# A minibinder against a hydrophobic surface of an SRPBCC family protein

The binder covered a largely hydrophobic surface on an SRPBCC family protein from an Acidimicrobiales bacterium: a helix bearing leucine, methionine and phenylalanine side chains, bordered by loops with aromatic and basic residues. All structures and changes in binding were computed, and none was checked by measurement.

Target sequence: MPDQIVVERSQHISAAPADVFAHVVDLTKWGQWSPWDSKDPNMQKTFTGDAGTVGSGYSWVGNRNVGEGRMTITDVDAPNRVTIDLEFLKPFKDHSVSELSVAQSGDGSQVTWKMITENTLMKKFMGIFKSLDKMVGPDFEKGLAGLKRITEA

Starting binder, 63 residues in three helices: SYVEELESLLDFVKLLEEDPEYFKFAINEDIDINSPEFKKLYKKYKKKFKEIIKEIKEELKKQ

This is the structural model for those sequences.
């Protein structure tokens, strides 16, 4: 396998797994909690397919901080896991796979956001300044905190 | 491919060299872009980025 980078964050949420998963699997609901809406509130969004199903998608065109790209759901194991293919087109082409998992944890849920991507020459160079974990991890933490906020309300 | 990765790296380093806001984002989002400390740091790295750009272009010519 080629050289890969993994970024992973988890959050305990005091809400039932099905309620949490409903906000994750439906890409039309991501704007309620996703960390990227605050980076470009005027981001253009297009949704395709039946929400919450394999093959459903979400495309965005935004400012330099969010770029241009597409998410596609490639697998759903309700209410525990969704797998998402991410293609970034601008400012630079890139590809990653994200997995959001929701597991029963006591009376609530343990939610994990994991991303896997290839450690390209550009990412190796960028790593001299800042690891991908440090660049992306805080966004995952912010998103999971947002998900906690809206589902616990 | 190696050539595609070199081209992407070239574009990325060019952006760092040309755009101090992008450089700031890359190194430390909390640093004041108008500070003398940032300006000195960026001037130093801009020189390094120009050399790296030249090296990548030379490597691409060999392909």
């Amino acid at each position: 396998m080629p050289d890969q980078i993994v970024v992973e964050r988890s959050q305990h949420i005091s809400a039932a797994p099905a309620d949490v998963f409903a906000h994750v699997v439906d890409l039309t609901k991501w704007g309620q909690w996703s960390p990227w809406d605050s980076k470009d509130p005027n981001m253009q969004k297009t949704f395709t397919g039946d929400a919450g199903t394999v093959g459903s998608g979400y495309s965005w065109v935004g400012n330099r901080n969010v770029g241009e790209g597409r998410m596609t759901i490639t697998d759903v194991d309700a209410p525990n896991r969704v797998t998402i293919d991410l293609e970034f087109l601008k400012p630079f082409k890139d590809h990653s796979v994200s997995e959001l998992s929701v597991a029963q944890s006591g009376d609530g849920s343990q939610v994990t956001w994991k991303m896997i991507t290839e450690n390209t020459l550009m990412k190796k160079f960028m790593g001299i300044f800042k690891s991908l974990d440090k660049m992306v991890g805080p966004d995952f933490e912010k998103g999971l905190a947002g998900l906690k906020r809206i589902t616990e309300a | 491919s190696y050539v595609e990765e070199l081209e992407s790296l070239l574009d990325f380093v060019k952006l760092l060299e040309e755009d101090p806001e992008y450089f700031k984002f890359a190194i430390n989002e909390d640093i004041d872009i108008n500070s003398p400390e940032f300006k000195k740091l960026y001037k130093k790295y801009k020189k390094k980025f120009k050399e790296i750009i030249k090296e990548i272009k030379e490597e691409l010519k060999k392909q």

Initially, the binder's first helix lay across target L121, M122, F125 and F92, while its second and third helices met target F129. Each variant was made from, and compared with, the best design so far, called the incumbent. All swaps were in the binder.

## The first helix and the target's flanking loops

The predicted affinity of the S8Q/K24N variant came out ahead of the starting design. Binder S8 had only grazed target F92 and M122, whereas the longer Q8 rested against M122 and hydrogen-bonded to the backbone of target K93. Position 24 made no lasting contact before or after. Glutamine's reach offered a plausible explanation, although neither swap was tested alone. Both were carried forward.

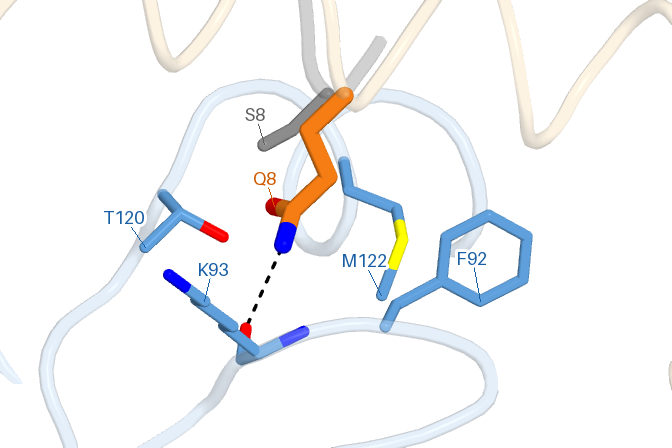
S8Q beside target F92, K93 and M122, with the old side chain gray, the new one orange and target residues blue. Only one of the repeated predictions is pictured each time, with dashes for its possible hydrogen bonds; a bond that most other predictions lack is treated as absent in the text.

E5R/Q8T/L9Q seemed to hurt predicted binding severely and was discarded. Binder R5 formed a salt bridge with target E118 but gave up the contacts of E5 with target T120 and L121. T8 kept the backbone hydrogen bond, while polar Q9 left target L121 and F125 for F92 and M122. The binder shifted, and its Y2 and L6 also lost target L121. Better charge pairing apparently could not offset the lost packing.

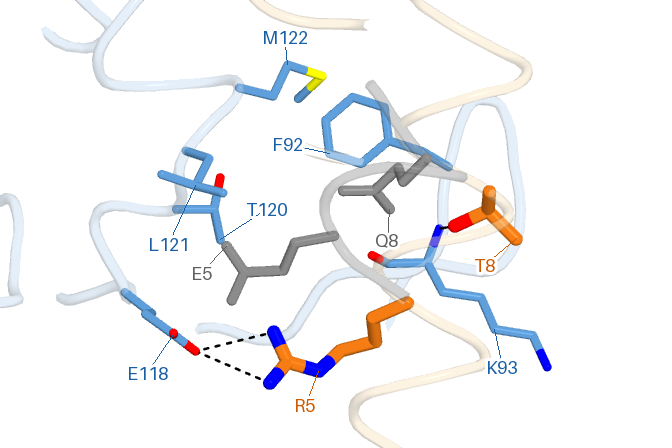
Q8T and E5R near target K93, E118, T120 and L121.

In modelled binding, L6Y/Q8L/Y45L made the binder far inferior to the incumbent. Binder Y6 only brushed target L121, where leucine had fitted closely, and the nonpolar L8 side chain could not hydrogen-bond to target K93. L45 retained target F129 and added F125, which suggested that the cost lay in the first helix.

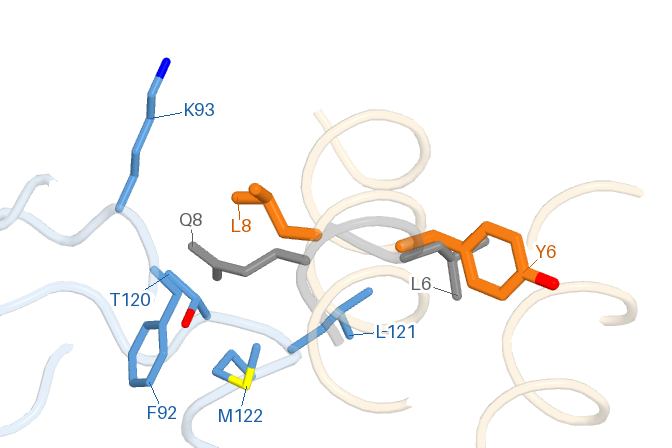
Q8L and L6Y with target K93, L121 and M122.

Set against the incumbent, the E5K/V13Y/L15V/N28L variant came out far behind in predicted affinity. The original residues had touched the target at T120 and L121 (from E5), F125 (from V13), F92 (from L15) and K130 (from the N28 backbone). The variant could not be placed reliably, so its contacts offered no explanation.

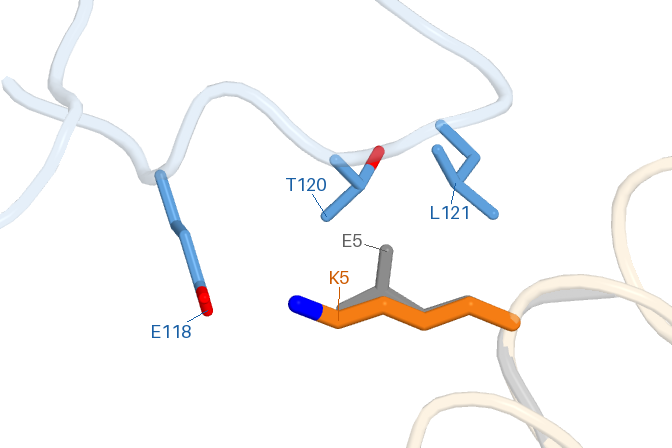
E5K near target E118, T120 and L121, with the variant laid onto the earlier design's pose.

L9E/D19Y/Y22S/F25M appeared to damage computed binding greatly, and its placement was also uncertain. Binder L9 had lain against target L121 and F125, D19 had paired with target R64, Y22 had met target R64 and F92, and F25 had touched target N65. A carboxylate facing hydrophobic residues and the removal of a salt bridge were both plausible liabilities. The incumbent stood.

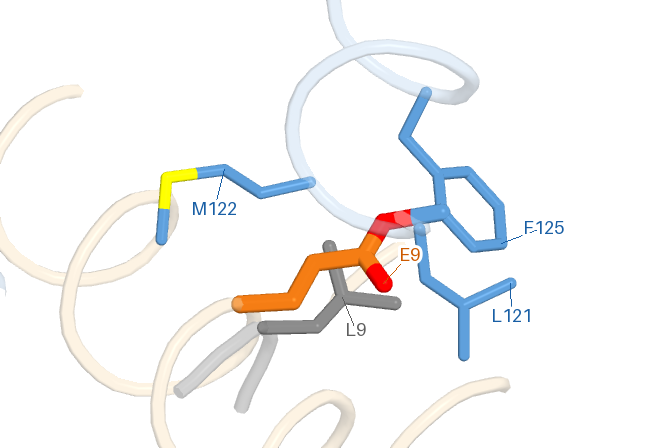
L9E with target L121, M122 and F125.

## The target's F125 and F129 patch and its polar rim

L16I/F23L/K48R made the binder superior in predicted binding, and this variant became the incumbent. Binder I16 settled against target F125, which L16 had only skimmed. L23 and R48 reached target F129 and I128, respectively, from positions that had lacked stable contacts. Broader coverage of this hydrophobic helix may have outweighed losses elsewhere, including binder L15 on target F92, but no single swap could be credited.

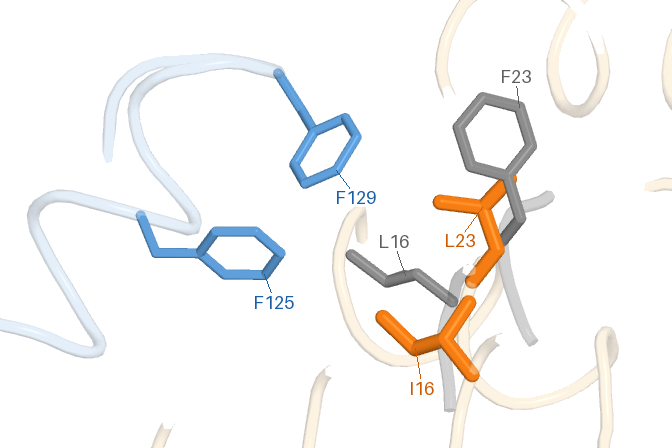
L16I and F23L beside target F125 and F129.

The computed affinity of E21G/Y22N/N28G/I33P fell behind that of the new incumbent. Binder N28 had hydrogen-bonded to target K39, D139 and the M135 backbone, whereas G28, lacking a side chain, made only a backbone bond to target K130. G21 and N22 scarcely reached target R64, which their predecessors had lain against, and position 33 stayed off the interface. Thinner contact along the polar rim probably contributed.

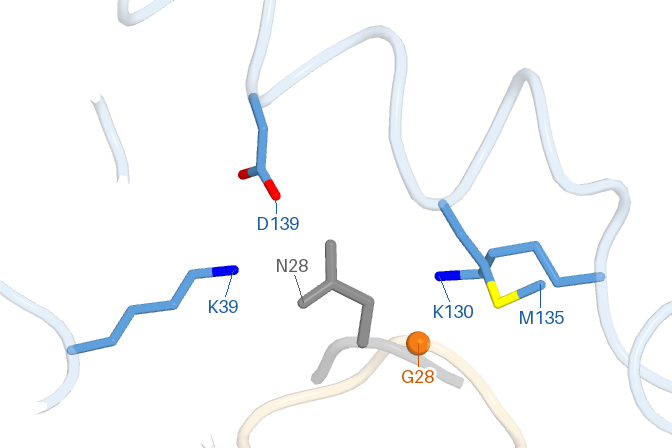
N28G with target K39, K130, M135 and D139.

Q8E/E21G/A26F/R48K seemed to weaken predicted binding and was not kept. Binder E8 still touched target K93 but lost the backbone hydrogen bond, consistent with glutamate lacking a side-chain donor. G21 again largely released target R64, and K48 met target F129 in place of I128. The bulky F26 gained target F125, M126 and F129, yet binder F12 and I16 lost F125, so the new ring may have displaced existing packing.

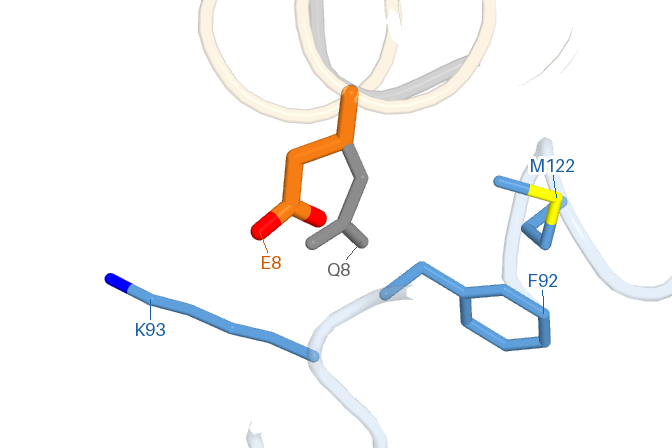
Q8E beside target F92, K93 and M122.

L15K/A26Q/E29Q left the binder far inferior to the incumbent in expected binding. Neutral Q29 touched target M135 but lost the salt bridge of E29 with target K130. Binder K15 had no stable partner, while Q26 met target P91. The pose moved, separating binder F12 from target P91 and binder D19 from target R64. The lost charge pair and crowding near P91 were possible causes.

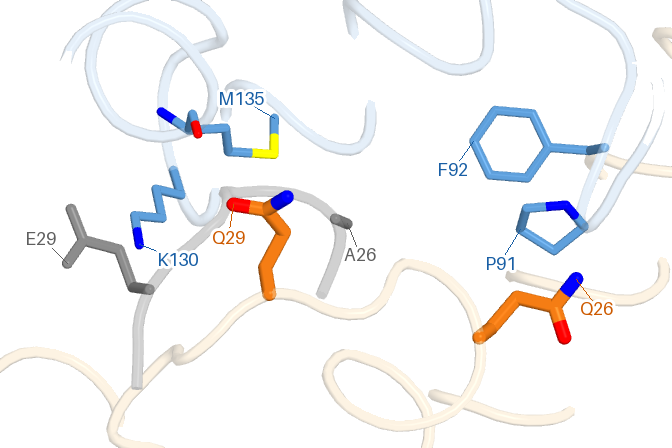
A26Q and E29Q with target P91, K130 and M135, the old binder laid onto the new pose.

The E37K/I53V variant came out far behind the incumbent in modelled affinity. Neither third-helix position contacted the target consistently, before or after. Elsewhere, binder L6 lost target L121 and binder F12 and V13 lost target F125, while contacts appeared at target R64 and K130. The contacts did not explain how these swaps produced that rearrangement.

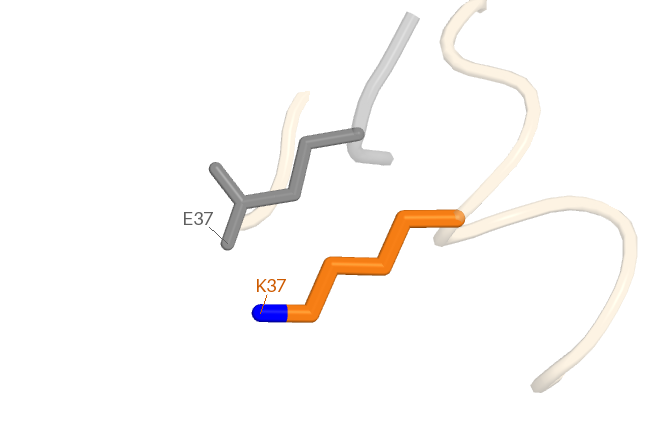
E37K, with no target residue close enough to be drawn.

## The aromatic centre and the third helix

E5D/F12L/L23M/E29R appeared to impair predicted binding sharply and was rejected. Binder F12 had spanned target P91, F92, M122 and F125, whereas L12 lost P91 and F125 and picked up M126. The shorter D5 lost the hydrogen bond to the target L121 backbone, and M23 released target F129. R29 replaced the acidic partner of target K130 with a like charge and made no lasting contact. Any of these losses could have mattered.

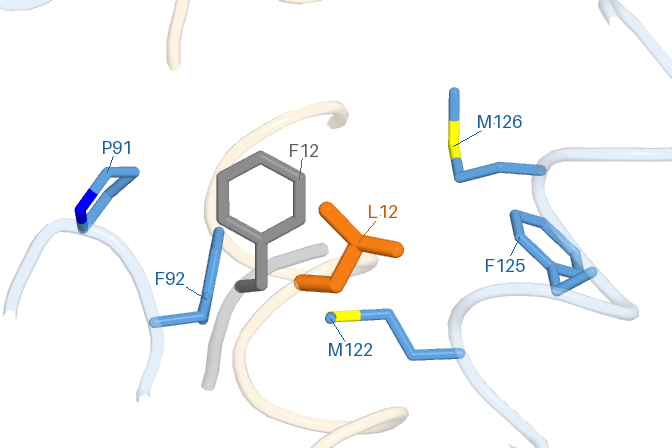
F12L among target P91, F92, M122, F125 and M126.

In computed binding, L6I/L15K/Y45M/R48W was inferior to the incumbent. Binder M45 added target F125 to its F129 contact, and W48 spread across target K124, F125 and I128. However, the branched I6 hardly reached target L121, K15 found no partner, and binder D19 lost its salt bridge with target R64. Extra packing by the third helix apparently did not compensate.

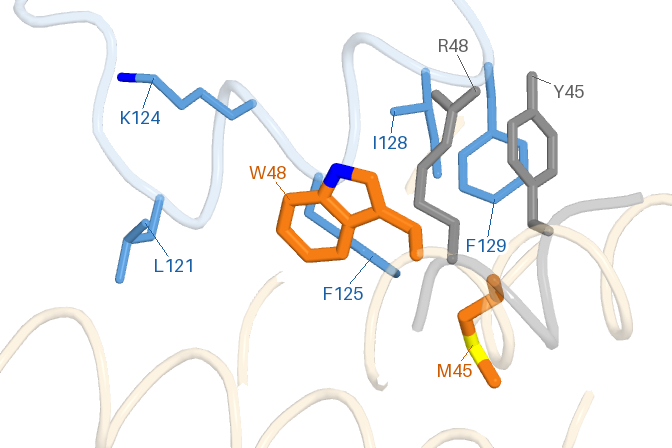
R48W and Y45M with target K124, F125, I128 and F129, the old binder laid onto the new pose.

The predicted affinity of F12V/F25Q/Y45M trailed that of the incumbent. The small binder V12 kept target F92 and M122 but no longer reached P91 or F125. Binder F25 had nestled against target N65, F88, P91 and F92, whereas Q25 turned to target R64 and hydrogen-bonded to its backbone. M45 again added target F125. Removing both rings from around target P91 was a likely cost.

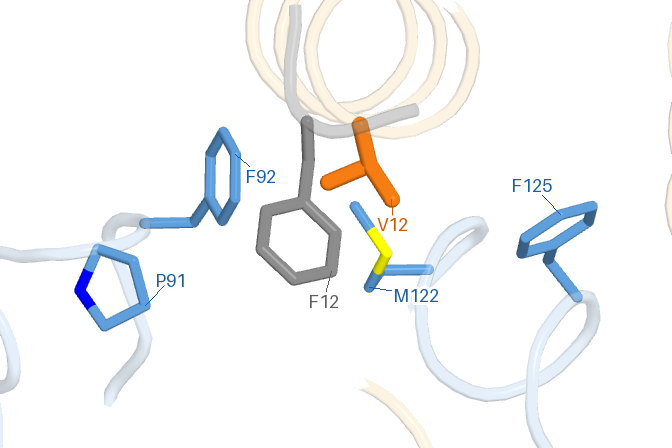
F12V with target P91, F92, M122 and F125.

I27E/I52V seemed to hurt modelled binding badly and was dropped. Binder I27 had lain against target F129 and bonded through its backbone to target K130, while I52 had touched target F125. Neither replacement held a contact, and the binder shifted. A charge beside one phenylalanine and a shorter side chain beside the other probably suited this nonpolar patch poorly.

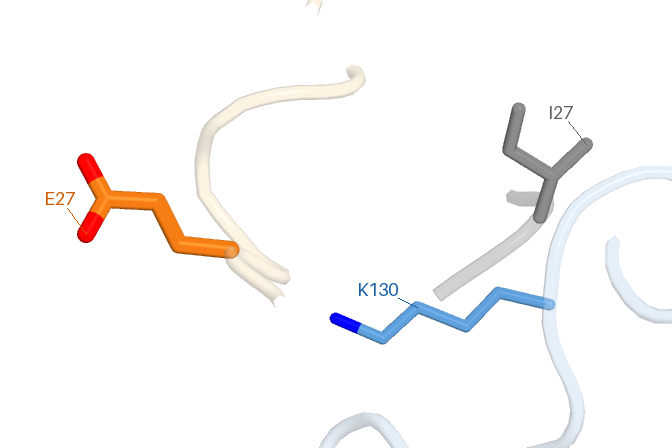
I27E near target K130, the old binder laid onto the new pose.

F12M/F49N was predicted to make the binder inferior to the incumbent. The flexible binder M12 retained target F92, M122 and F125 but exchanged P91 for M126. Binder F49 had covered target F125 and F129, whereas the small, polar N49 only grazed F125. Lost aromatic packing at either position could have accounted for the result.

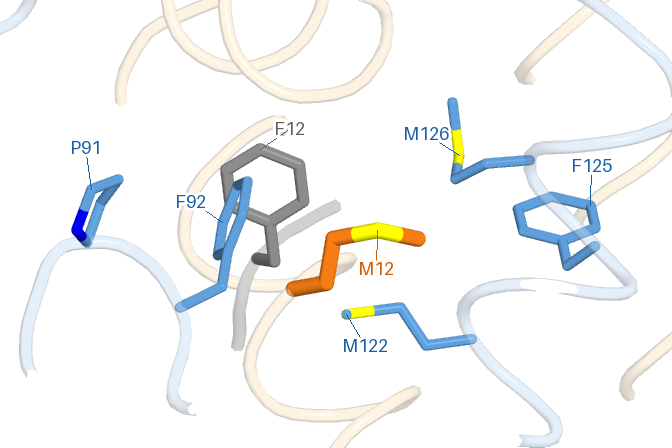
F12M among target P91, F92, M122, F125 and M126.

The I33P/E37K/Y45H/I56V variant came out ahead of the incumbent in predicted affinity and replaced it. Binder H45 kept a ring against target F129, as Y45 had, and the other swapped positions remained without stable contacts. Elsewhere, binder E21 gained a salt bridge with target R64 and binder Q8 lost target F92. The benefit may have been indirect, and the contacts did not identify its source. I33P and E37K had both appeared in rejected variants, showing that a combination's outcome need not apply to each swap in it.

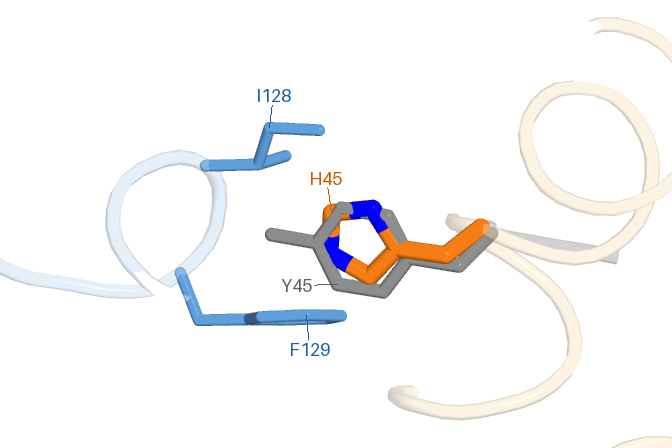
Y45H beside target I128 and F129.

## The whole interface

The best design combined S8Q/K24N, L16I/F23L/K48R and I33P/E37K/Y45H/I56V. Its predicted binding was far better than that of the starting design, and its interface was modelled with confidence.

Final sequence: SYVEELEQLLDFVKLIEEDPEYLNFAINEDIDPNSPKFKKLYKKHKKRFKEIIKEVKEELKKQ

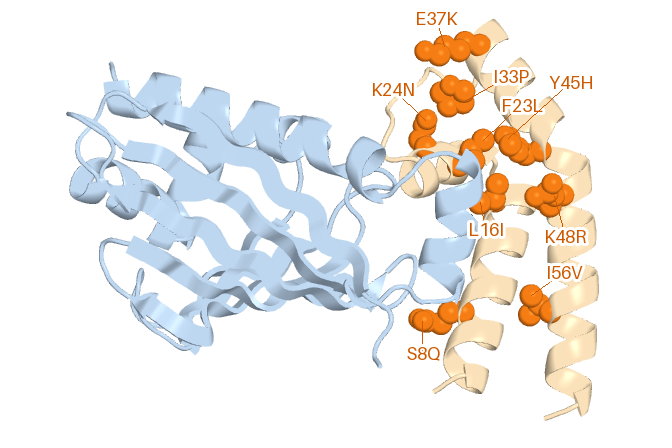
The final complex, with the target pale blue, the binder pale orange and side chains that differ from the start as orange spheres.

The predictions favored continuous hydrophobic coverage of the target helix. Binder Y2 and L6 covered target L121; binder L9, V13, I16, F49 and I52 surrounded target F125; and binder L23, I27, H45 and F49 met target F129. Phenylalanine was preferred at binder position 12, which bridged that helix and the target loop carrying P91 and F92, and at position 25, which lay against the same loop.

Around this centre, the favored designs had specific polar partners. Binder E5 and Q8 hydrogen-bonded to the target backbone at L121 and K93, and binder N28 bonded to target K39, M135 and D139. Acidic binder residues faced basic ones, with D19 and E21 at target R64 and E29 at target K130.

Because swaps always came in groups, these preferences remained inferences. Overall, the predictions argued against placing polar or charged side chains at binder positions 9, 27 and 49, removing the rings at 12 and 25, stripping the rim of hydrogen bonds and salt bridges, or adding bulk at the expense of established contacts.